Shaping a nanobody to a Methylobacterium DUF6894 protein

The site on this target, a DUF6894 domain-containing protein from Methylobacterium, poses a problem of mixed chemistry. Hydrophobic side chains lie among acids, arginines and exposed backbone, so a binder must cover the greasy parts without leaving polar groups buried and unpaired. All structures and outcomes here are computed by structure prediction, not measured.

Target sequence: MPRYYFDIDRGYSLIDNSGMVLHDGKHAHHEALQRAAEFACDANNLRSPGAIVVTVRDGPQSILLTVRLVCVVEGQDLPLGASAP

Starting nanobody: QVQLVESGGGLVQPGGSLRLSCAASGFTSSLKQMAWFRQAPGKEREGVSWLYLKYGLTTYVDSVKDRFTISRHNANNTVYLQMNMLKPEDTAIYYCAAARSGDPSPRPEKYPYWGQGTQVTVSS

Structure prediction before any mutation:
Amino acid sequence: MPRYYFDIDRGYSLIDNSGMVLHDGKHAHHEALQRAAEFACDANNLRSPGAIVVTVRDGPQSILLTVRLVCVVEGQDLPLGASAP
Amino acid sequence: QVQLVESGGGLVQPGGSLRLSCAASGFTSSLKQMAWFRQAPGKEREGVSWLYLKYGLTTYVDSVKDRFTISRHNANNTVYLQMNMLKPEDTAIYYCAAARSGDPSPRPEKYPYWGQGTQVTVSS
Repeated sequence: MPRYYFDIDRGYSLIDNSGMVLHDGKHAHHEALQRAAEFACDANNLRSPGAIVVTVRDGPQSILLTVRLVCVVEGQDLPLGASAP
Repeated sequence: QVQLVESGGGLVQPGGSLRLSCAASGFTSSLKQMAWFRQAPGKEREGVSWLYLKYGLTTYVDSVKDRFTISRHNANNTVYLQMNMLKPEDTAIYYCAAARSGDPSPRPEKYPYWGQGTQVTVSS
């Protein structure tokens, strides 16, 4: 079974050098969604500009997929640093 | 309450290696990260390496990248800093820090828990 690595970026980078053995890319996709959701549960991760980005690697320089979770806050007199869709 | 105790410091020649340990005890289940900071004489305390505990994710400052490795013992809350290819510029008191936030930060004020430090001296 292949080993997949889950790097996380949200204005800072957290690098996965250990990885996780999973059955296939479908399982890696599910794991990436779960980790993005877990980071989103911390409100500090939602207040920064930008997105929570989980990059799935199946090799040192081989990106299988990327999950981008974006929080957009809209309202009166809010900072305009965040991009609206 | 969380208590952190560092060990493993010492005197080493340039090019040498040391392994620092930080043992965490007390109410450690709420910790999301542990980190190493260092402070050279007359300088501000600076971040070195960070470990997000749940998934073992790491980040490093550029000056120690590929020379230092942060890791965790599988069975307990002991974090290590393996320091290789040591340089005189690495001479400092090394501190273990911890936080309930997962965000790695170079800012010491973001870390509520600190050890007392261990001296690393790299002779020129």

Numbering is sequential along each chain, not by an antibody scheme. At the start, the binder's CDR2 loop meets a target helix (Arg35, Glu38, Phe39) and the strand around Leu14, while CDR3 reaches target Arg10, Tyr12 and Leu14. Each mutant carries one or more swaps in the binder and is compared with the template, the best design so far.

1. Mutant: Tyr55Arg/Asp103Ser; predicted classification: strongly affinity-reducing. In the template, Tyr55 lies against target Arg35 and Glu38 and hydrogen-bonds to the latter, while Asp103 forms a salt bridge with target Arg10. The mutant cannot be placed reliably on the target. Either swap could be responsible, and neither is kept.

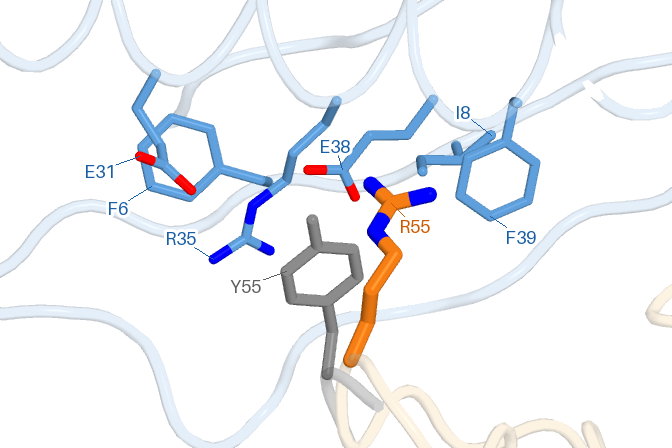
Tyr55Arg overlaid on the template's pose near target Arg35, Glu38 and Phe39, with the old side chain gray, the new one orange and target residues blue. Throughout, dashed lines are the polar contacts of just the one model drawn; a bond that most other predictions lack is treated as absent in the text.

2. Where Pro104Ile/Ser105Arg is made, predicted affinity climbs. Pro104 touches target Tyr12 and Leu14; Ile104 instead nestles against Arg10, Leu14 and Phe39, and its backbone hydrogen-bonds to Asn45. Arg105 rests on target Tyr12, where serine has no lasting contact. The binder's backbone also gains hydrogen bonds, from Gly102 to target Asp42 and Asn45 and from Asp103 to Asp42. The loop appears to settle more fully, though credit cannot be divided between the swaps. This becomes the template.

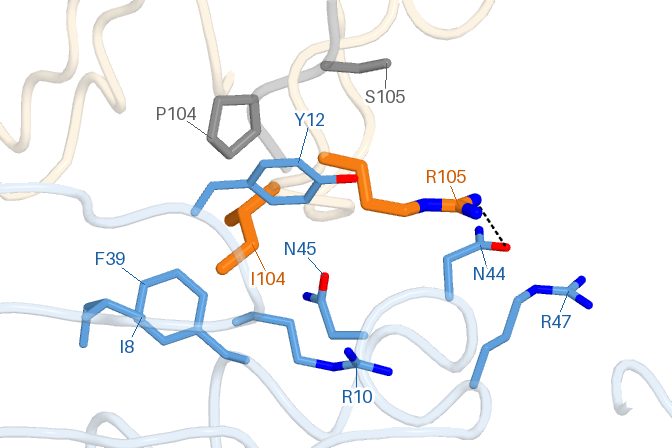
Pro104Ile/Ser105Arg near target Arg10, Tyr12, Phe39 and Asn45, with the old binder overlaid on the new pose.

3. My guess from the prediction is that Tyr52Phe weakens binding. Either ring sits against target Phe39, so the contacts do not explain the loss. The missing hydroxyl may matter with target Glu38 nearby. Tyrosine stays.

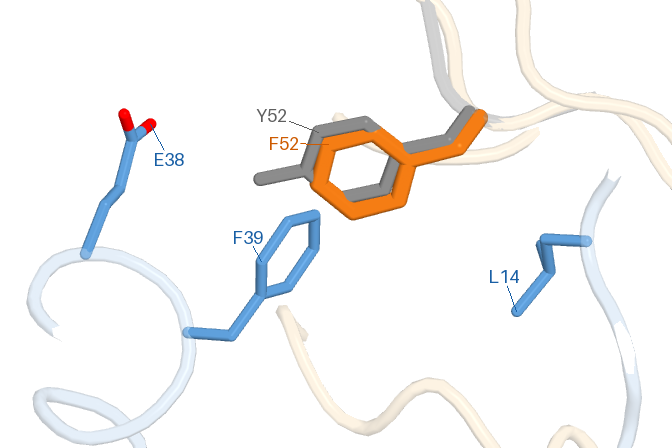
Tyr52Phe beside target Leu14, Glu38 and Phe39.

4. As a result of Tyr55Asn, much predicted affinity is lost. The tyrosine spans target Arg35, Glu38 and Phe39 and hydrogen-bonds to Glu38, whereas asparagine only grazes them. Binder Asp103 also loses its backbone bond to target Asp42. A polar group apparently cannot substitute for the ring's reach and surface, and the template stands.

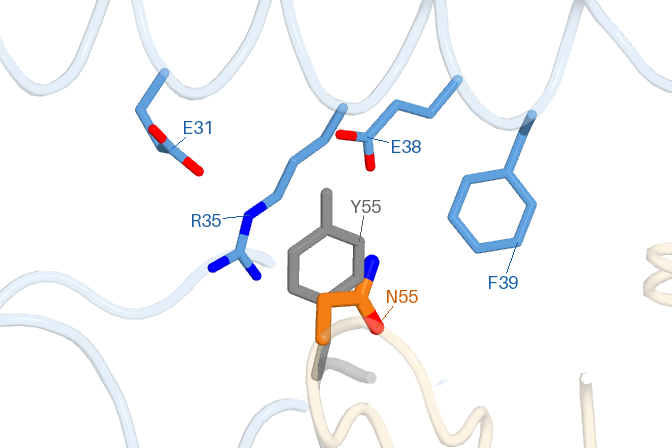
Tyr55Asn beside target Arg35, Glu38 and Phe39.

5. Mutant: Asp103Pro; predicted classification: strongly affinity-reducing. Asp103 now leans on target Asn44 and bonds to Asp42 through its backbone. Proline merely brushes Asp42 and Asn45, plausibly because it lacks a backbone NH and constrains the loop. New contacts elsewhere, including a hydrogen bond from binder Lys110 to target Asn44, do not compensate. The swap is dropped.

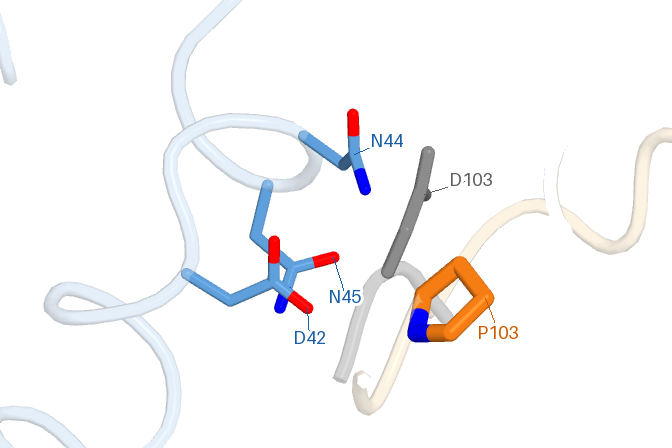
Asp103Pro beside target Asp42, Asn44 and Asn45.

6. Where Leu57His is made, modelled affinity falls steeply. Leucine fits against target Ile8, Leu14 and Asp16. Histidine keeps these neighbors and adds Ile15 and a hydrogen bond to the Phe6 backbone, while binder Thr58 gains a bond to target Asn17. The added contacts do not account for the fall; burying a polar ring among hydrophobic groups may cost more than they return. Leucine stays.

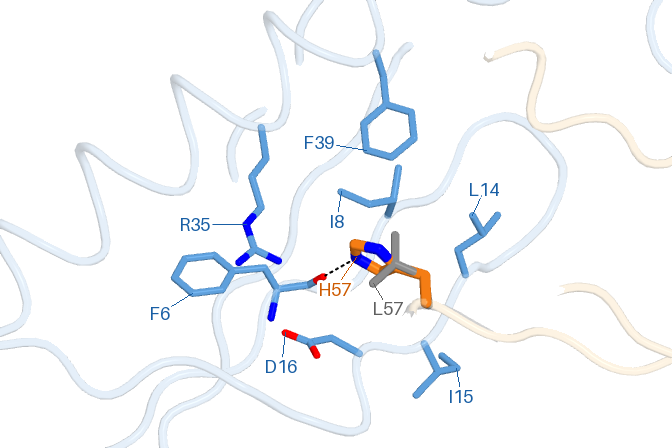
Leu57His among target Phe6, Ile8, Leu14, Ile15 and Asp16.

7. My reading of the model is that Asp103Trp weakens binding. Tryptophan still touches target Asn44, but the backbone bond to Asp42 disappears. Binder Thr59 gains contact with target Leu14, and Ile104 with Asn45, yet a bulky ring seems poorly suited to this polar corner. The template is unchanged.

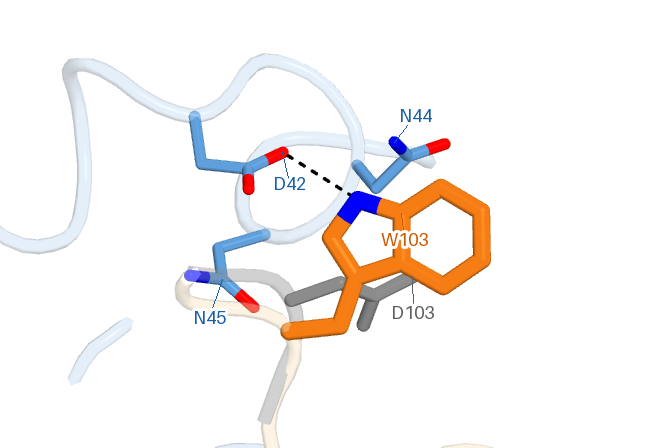
Asp103Trp beside target Asp42, Asn44 and Asn45.

8. As a result of Thr59Ser, predicted affinity is gained. Serine preserves the hydrogen bond to the backbone of target Ser13 and also settles against Leu14. Removing threonine's methyl group may let the hydroxyl approach the strand more comfortably. This mutant becomes the template.

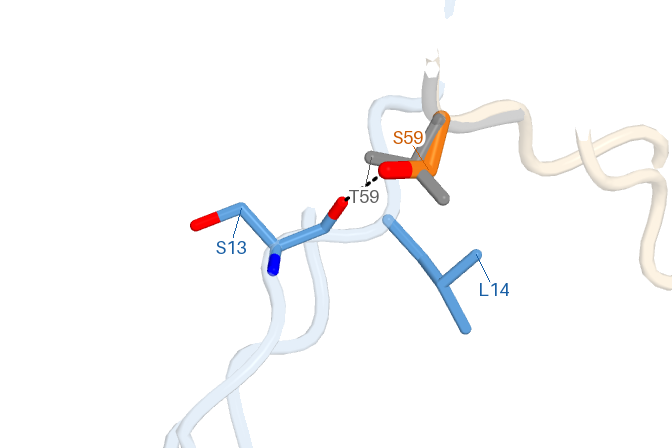
Thr59Ser beside target Ser13 and Leu14.

9. Mutant: Tyr55Val; predicted classification: strongly affinity-reducing. Valine still touches target Arg35, Glu38 and Phe39, and its backbone bonds to Arg35, but it has no hydroxyl for Glu38. Binder Tyr52, which in this template also hydrogen-bonds to Glu38, loses that bond, and Pro106 leaves target Tyr12. Hydrophobic contact alone seems insufficient, so tyrosine stays.

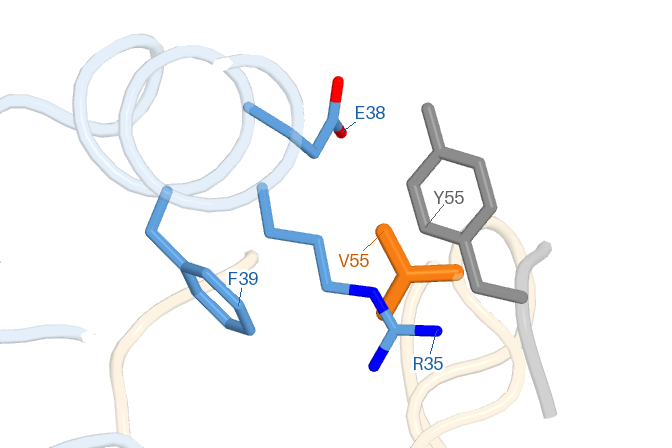
Tyr55Val near target Arg35, Glu38 and Phe39, with the old binder overlaid on the new pose.

10. Where Pro106Trp is made, predicted affinity drops sharply. Proline rests on target Tyr12, and with tryptophan the model finds no trustworthy arrangement of the complex. The large ring may not fit, or the loop may need proline's stiffness. Proline is retained.

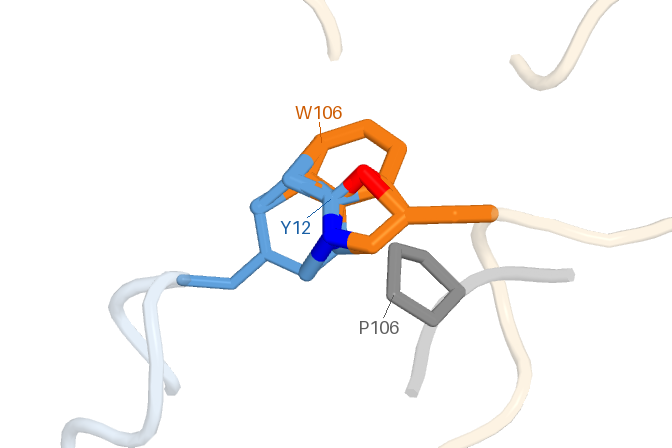
Pro106Trp beside target Tyr12.

11. My guess from the prediction is that Tyr55Thr weakens binding. Threonine reaches only target Arg35, giving up Glu38 and Phe39. Binder Tyr52 loses its bond to Glu38, and Ser101 and Asp103 lose theirs to target Asp42, although binder Lys32 gains a salt bridge there. The penalty is milder than with asparagine or valine, but again a short side chain seems unable to replace the ring. The swap is discarded.

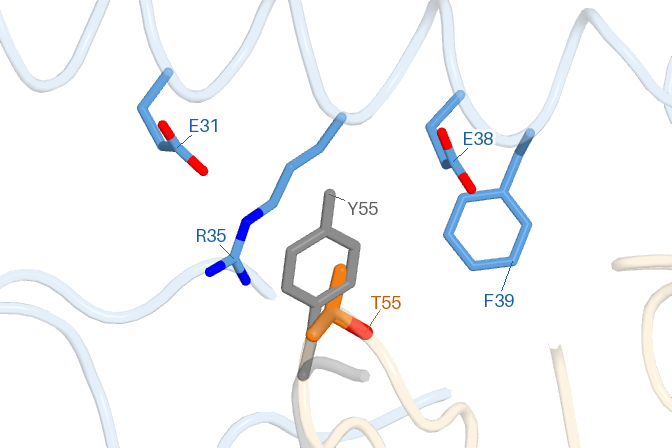
Tyr55Thr beside target Arg35, Glu38 and Phe39.

12. As a result of Lys54Gly, a large share of predicted affinity is lost. Lysine forms a salt bridge with target Glu38, whereas glycine holds no contact. The charge pair probably matters, though glycine may also loosen CDR2. Lysine stays.

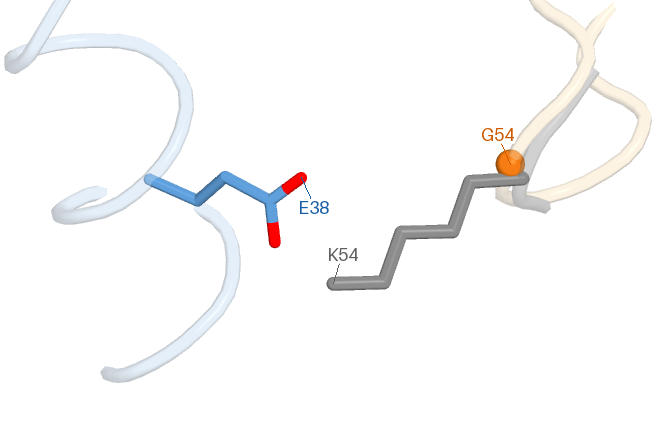
Lys54Gly beside target Glu38.

13. Mutant: Asp103Glu; predicted classification: affinity-enhancing. Glutamate keeps the backbone bond to target Asp42 and the contact with Asn44, so the changes lie elsewhere. Binder Leu57 gains target Phe39, and Ile104 gains Ile8 and Asn45, while Tyr55 leaves Phe39 and Pro106 leaves Tyr12. The longer acid may allow a better seating of the hydrophobic center. This is the new template.

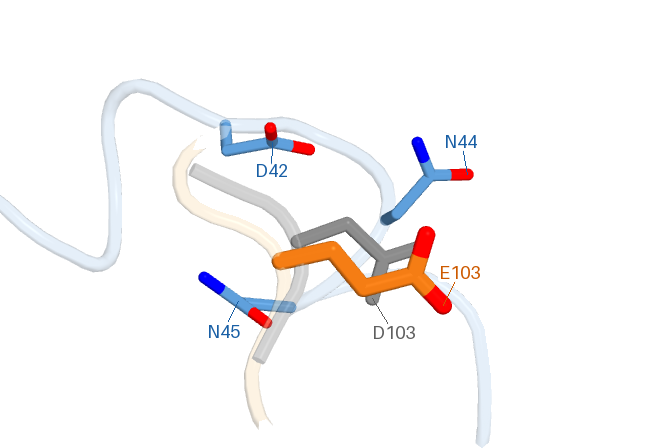
Asp103Glu beside target Asp42, Asn44 and Asn45.

14. Where Ile104Leu is made, modelled affinity slips. Leucine retains most of isoleucine's partners and adds a backbone bond to target Tyr12, but misses Ile8. Despite some gains elsewhere, binder Tyr52 loses its bond to target Glu38, Leu57 leaves Phe39, and Arg105 leaves Tyr12. These side chains are isomers, so the position of the branch appears to matter. Isoleucine stays.

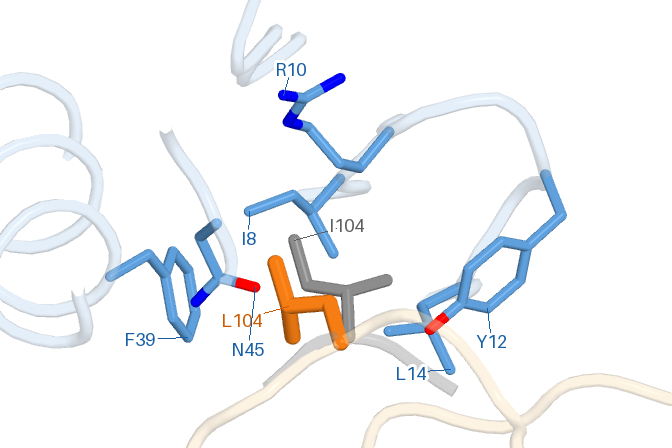
Ile104Leu among target Ile8, Arg10, Tyr12, Leu14, Phe39 and Asn45.

15. My reading of the model is that Arg105Ser weakens binding. Restoring serine removes this position's contact with target Tyr12, which binder Ile104 now touches. Binder Gly102 loses its bond to target Asn45, Tyr52 its bond to Glu38, and Leu57 its contact with Phe39. This isolates a contribution from arginine in the present template, perhaps from its long side chain lying on the aromatic ring. Arginine is kept.

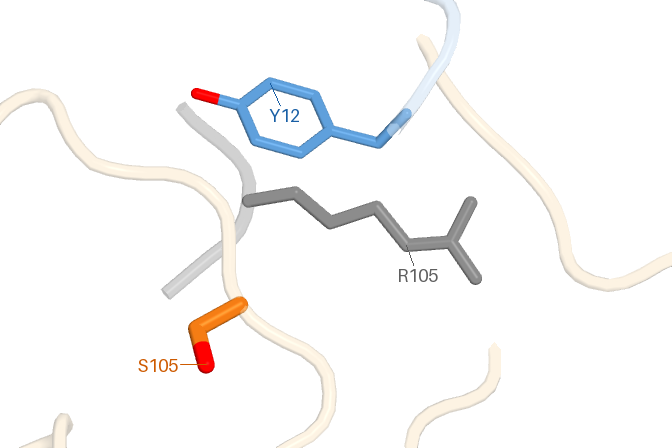
Arg105Ser beside target Tyr12.

16. As a result of Ser59Glu, much predicted affinity is lost. Glutamate touches target Tyr12 but gives up the hydrogen bond to the Ser13 backbone. Binder Tyr52 also parts from target Glu38 and Phe39, and Leu57 from Ile15. A long, charged side chain seems to disturb CDR2 where a small hydroxyl fits. Serine stays.

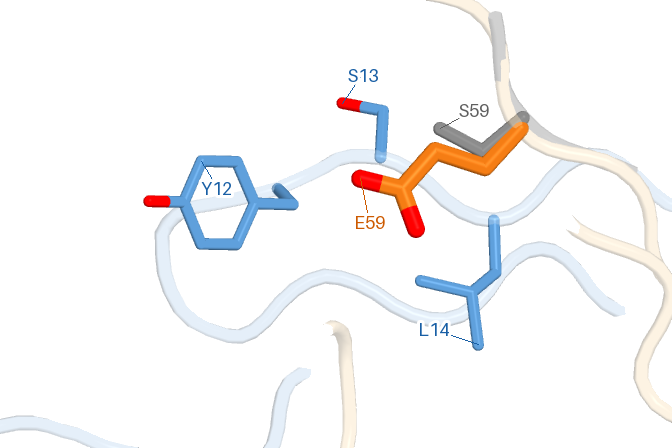
Ser59Glu beside target Tyr12, Ser13 and Leu14.

17. Mutant: Gly102Ala; predicted classification: affinity-neutral. The backbone hydrogen bonds to target Asp42 and Asn45 persist. The position evidently works through its main chain and has room for a methyl group. With no clear gain, the template keeps glycine.

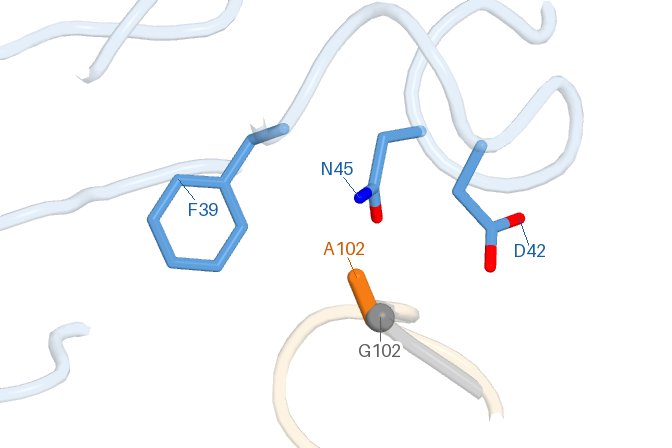
Gly102Ala beside target Phe39, Asp42 and Asn45.

18. Where Ser59Val/Ile104Gly is made, predicted affinity falls steeply, and no dependable bound arrangement emerges. Valine removes the hydroxyl that bonds to target Ser13, and glycine removes the side chain that covers Ile8, Leu14 and Phe39. Either loss could be damaging, but this mutant cannot separate them. Neither swap is kept.

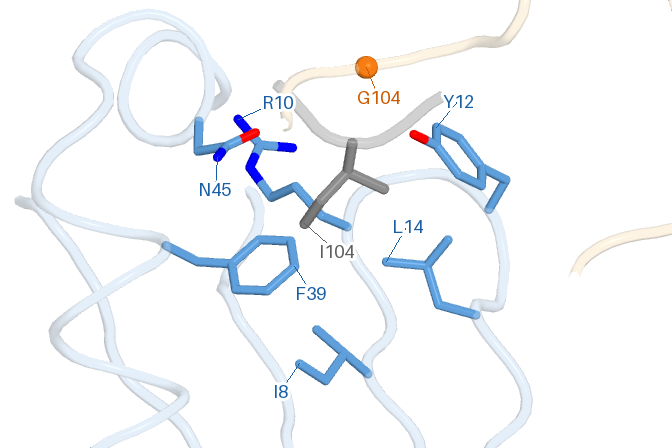
Ile104Gly among target Ile8, Arg10, Tyr12, Leu14, Phe39 and Asn45.

19. My guess from the prediction is that Arg105Asp greatly weakens binding. Aspartate scarcely reaches target Tyr12, and the losses at target Glu38, Phe39 and Asn45 seen with serine recur. The contacts do not explain why aspartate fares worse than serine, though its negative charge may be unwelcome near an aromatic face or binder Glu103. Arginine stays.

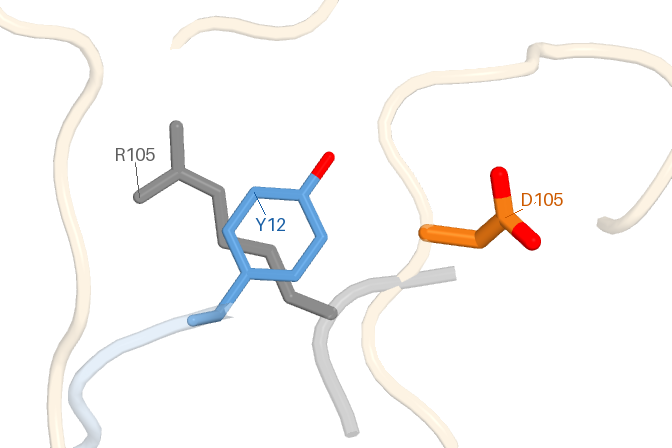
Arg105Asp beside target Tyr12.

The best design overall is mutant 13, which carries Thr59Ser/Asp103Glu/Pro104Ile/Ser105Arg. It is predicted to bind far better than the starting nanobody, with a confidently modelled interface.

Final nanobody: QVQLVESGGGLVQPGGSLRLSCAASGFTSSLKQMAWFRQAPGKEREGVSWLYLKYGLTSYVDSVKDRFTISRHNANNTVYLQMNMLKPEDTAIYYCAAARSGEIRPRPEKYPYWGQGTQVTVSS

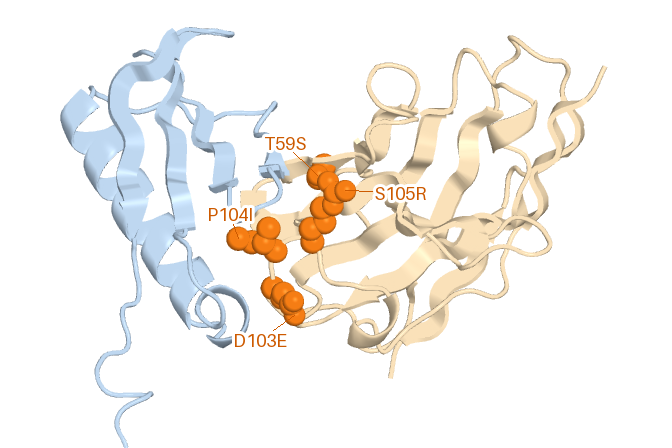
The final complex, with the target pale blue, the binder pale orange and side chains that differ from the start as orange spheres.

For this target, the predictions favor a hydrophobic center held between polar anchors. Binder Leu57 and Ile104 together cover target Ile8, Leu14 and Phe39, and need aliphatic side chains of the right shape: histidine at 57 and even leucine at 104 fare worse. At the helix, the predictions favor tyrosines at binder positions 52 and 55 and lysine at 54, all engaging target Glu38. Along the strand, binder Thr58 pairs backbone to backbone with target Ile15, and position 59 does best with a small hydroxyl for the Ser13 backbone.

In CDR3, the favored designs keep binder residues 101 to 104 hydrogen-bonded to target Asp42 and Asn45, with glycine or alanine at 102 and glutamate at 103. Arginine at 105 covers target Tyr12, followed by proline at 106. The predictions argue against short side chains at 55, removing the lysine at 54 or the hydroxyl at 52, acids at 59 or 105, proline at 103, and tryptophan at 103 or 106.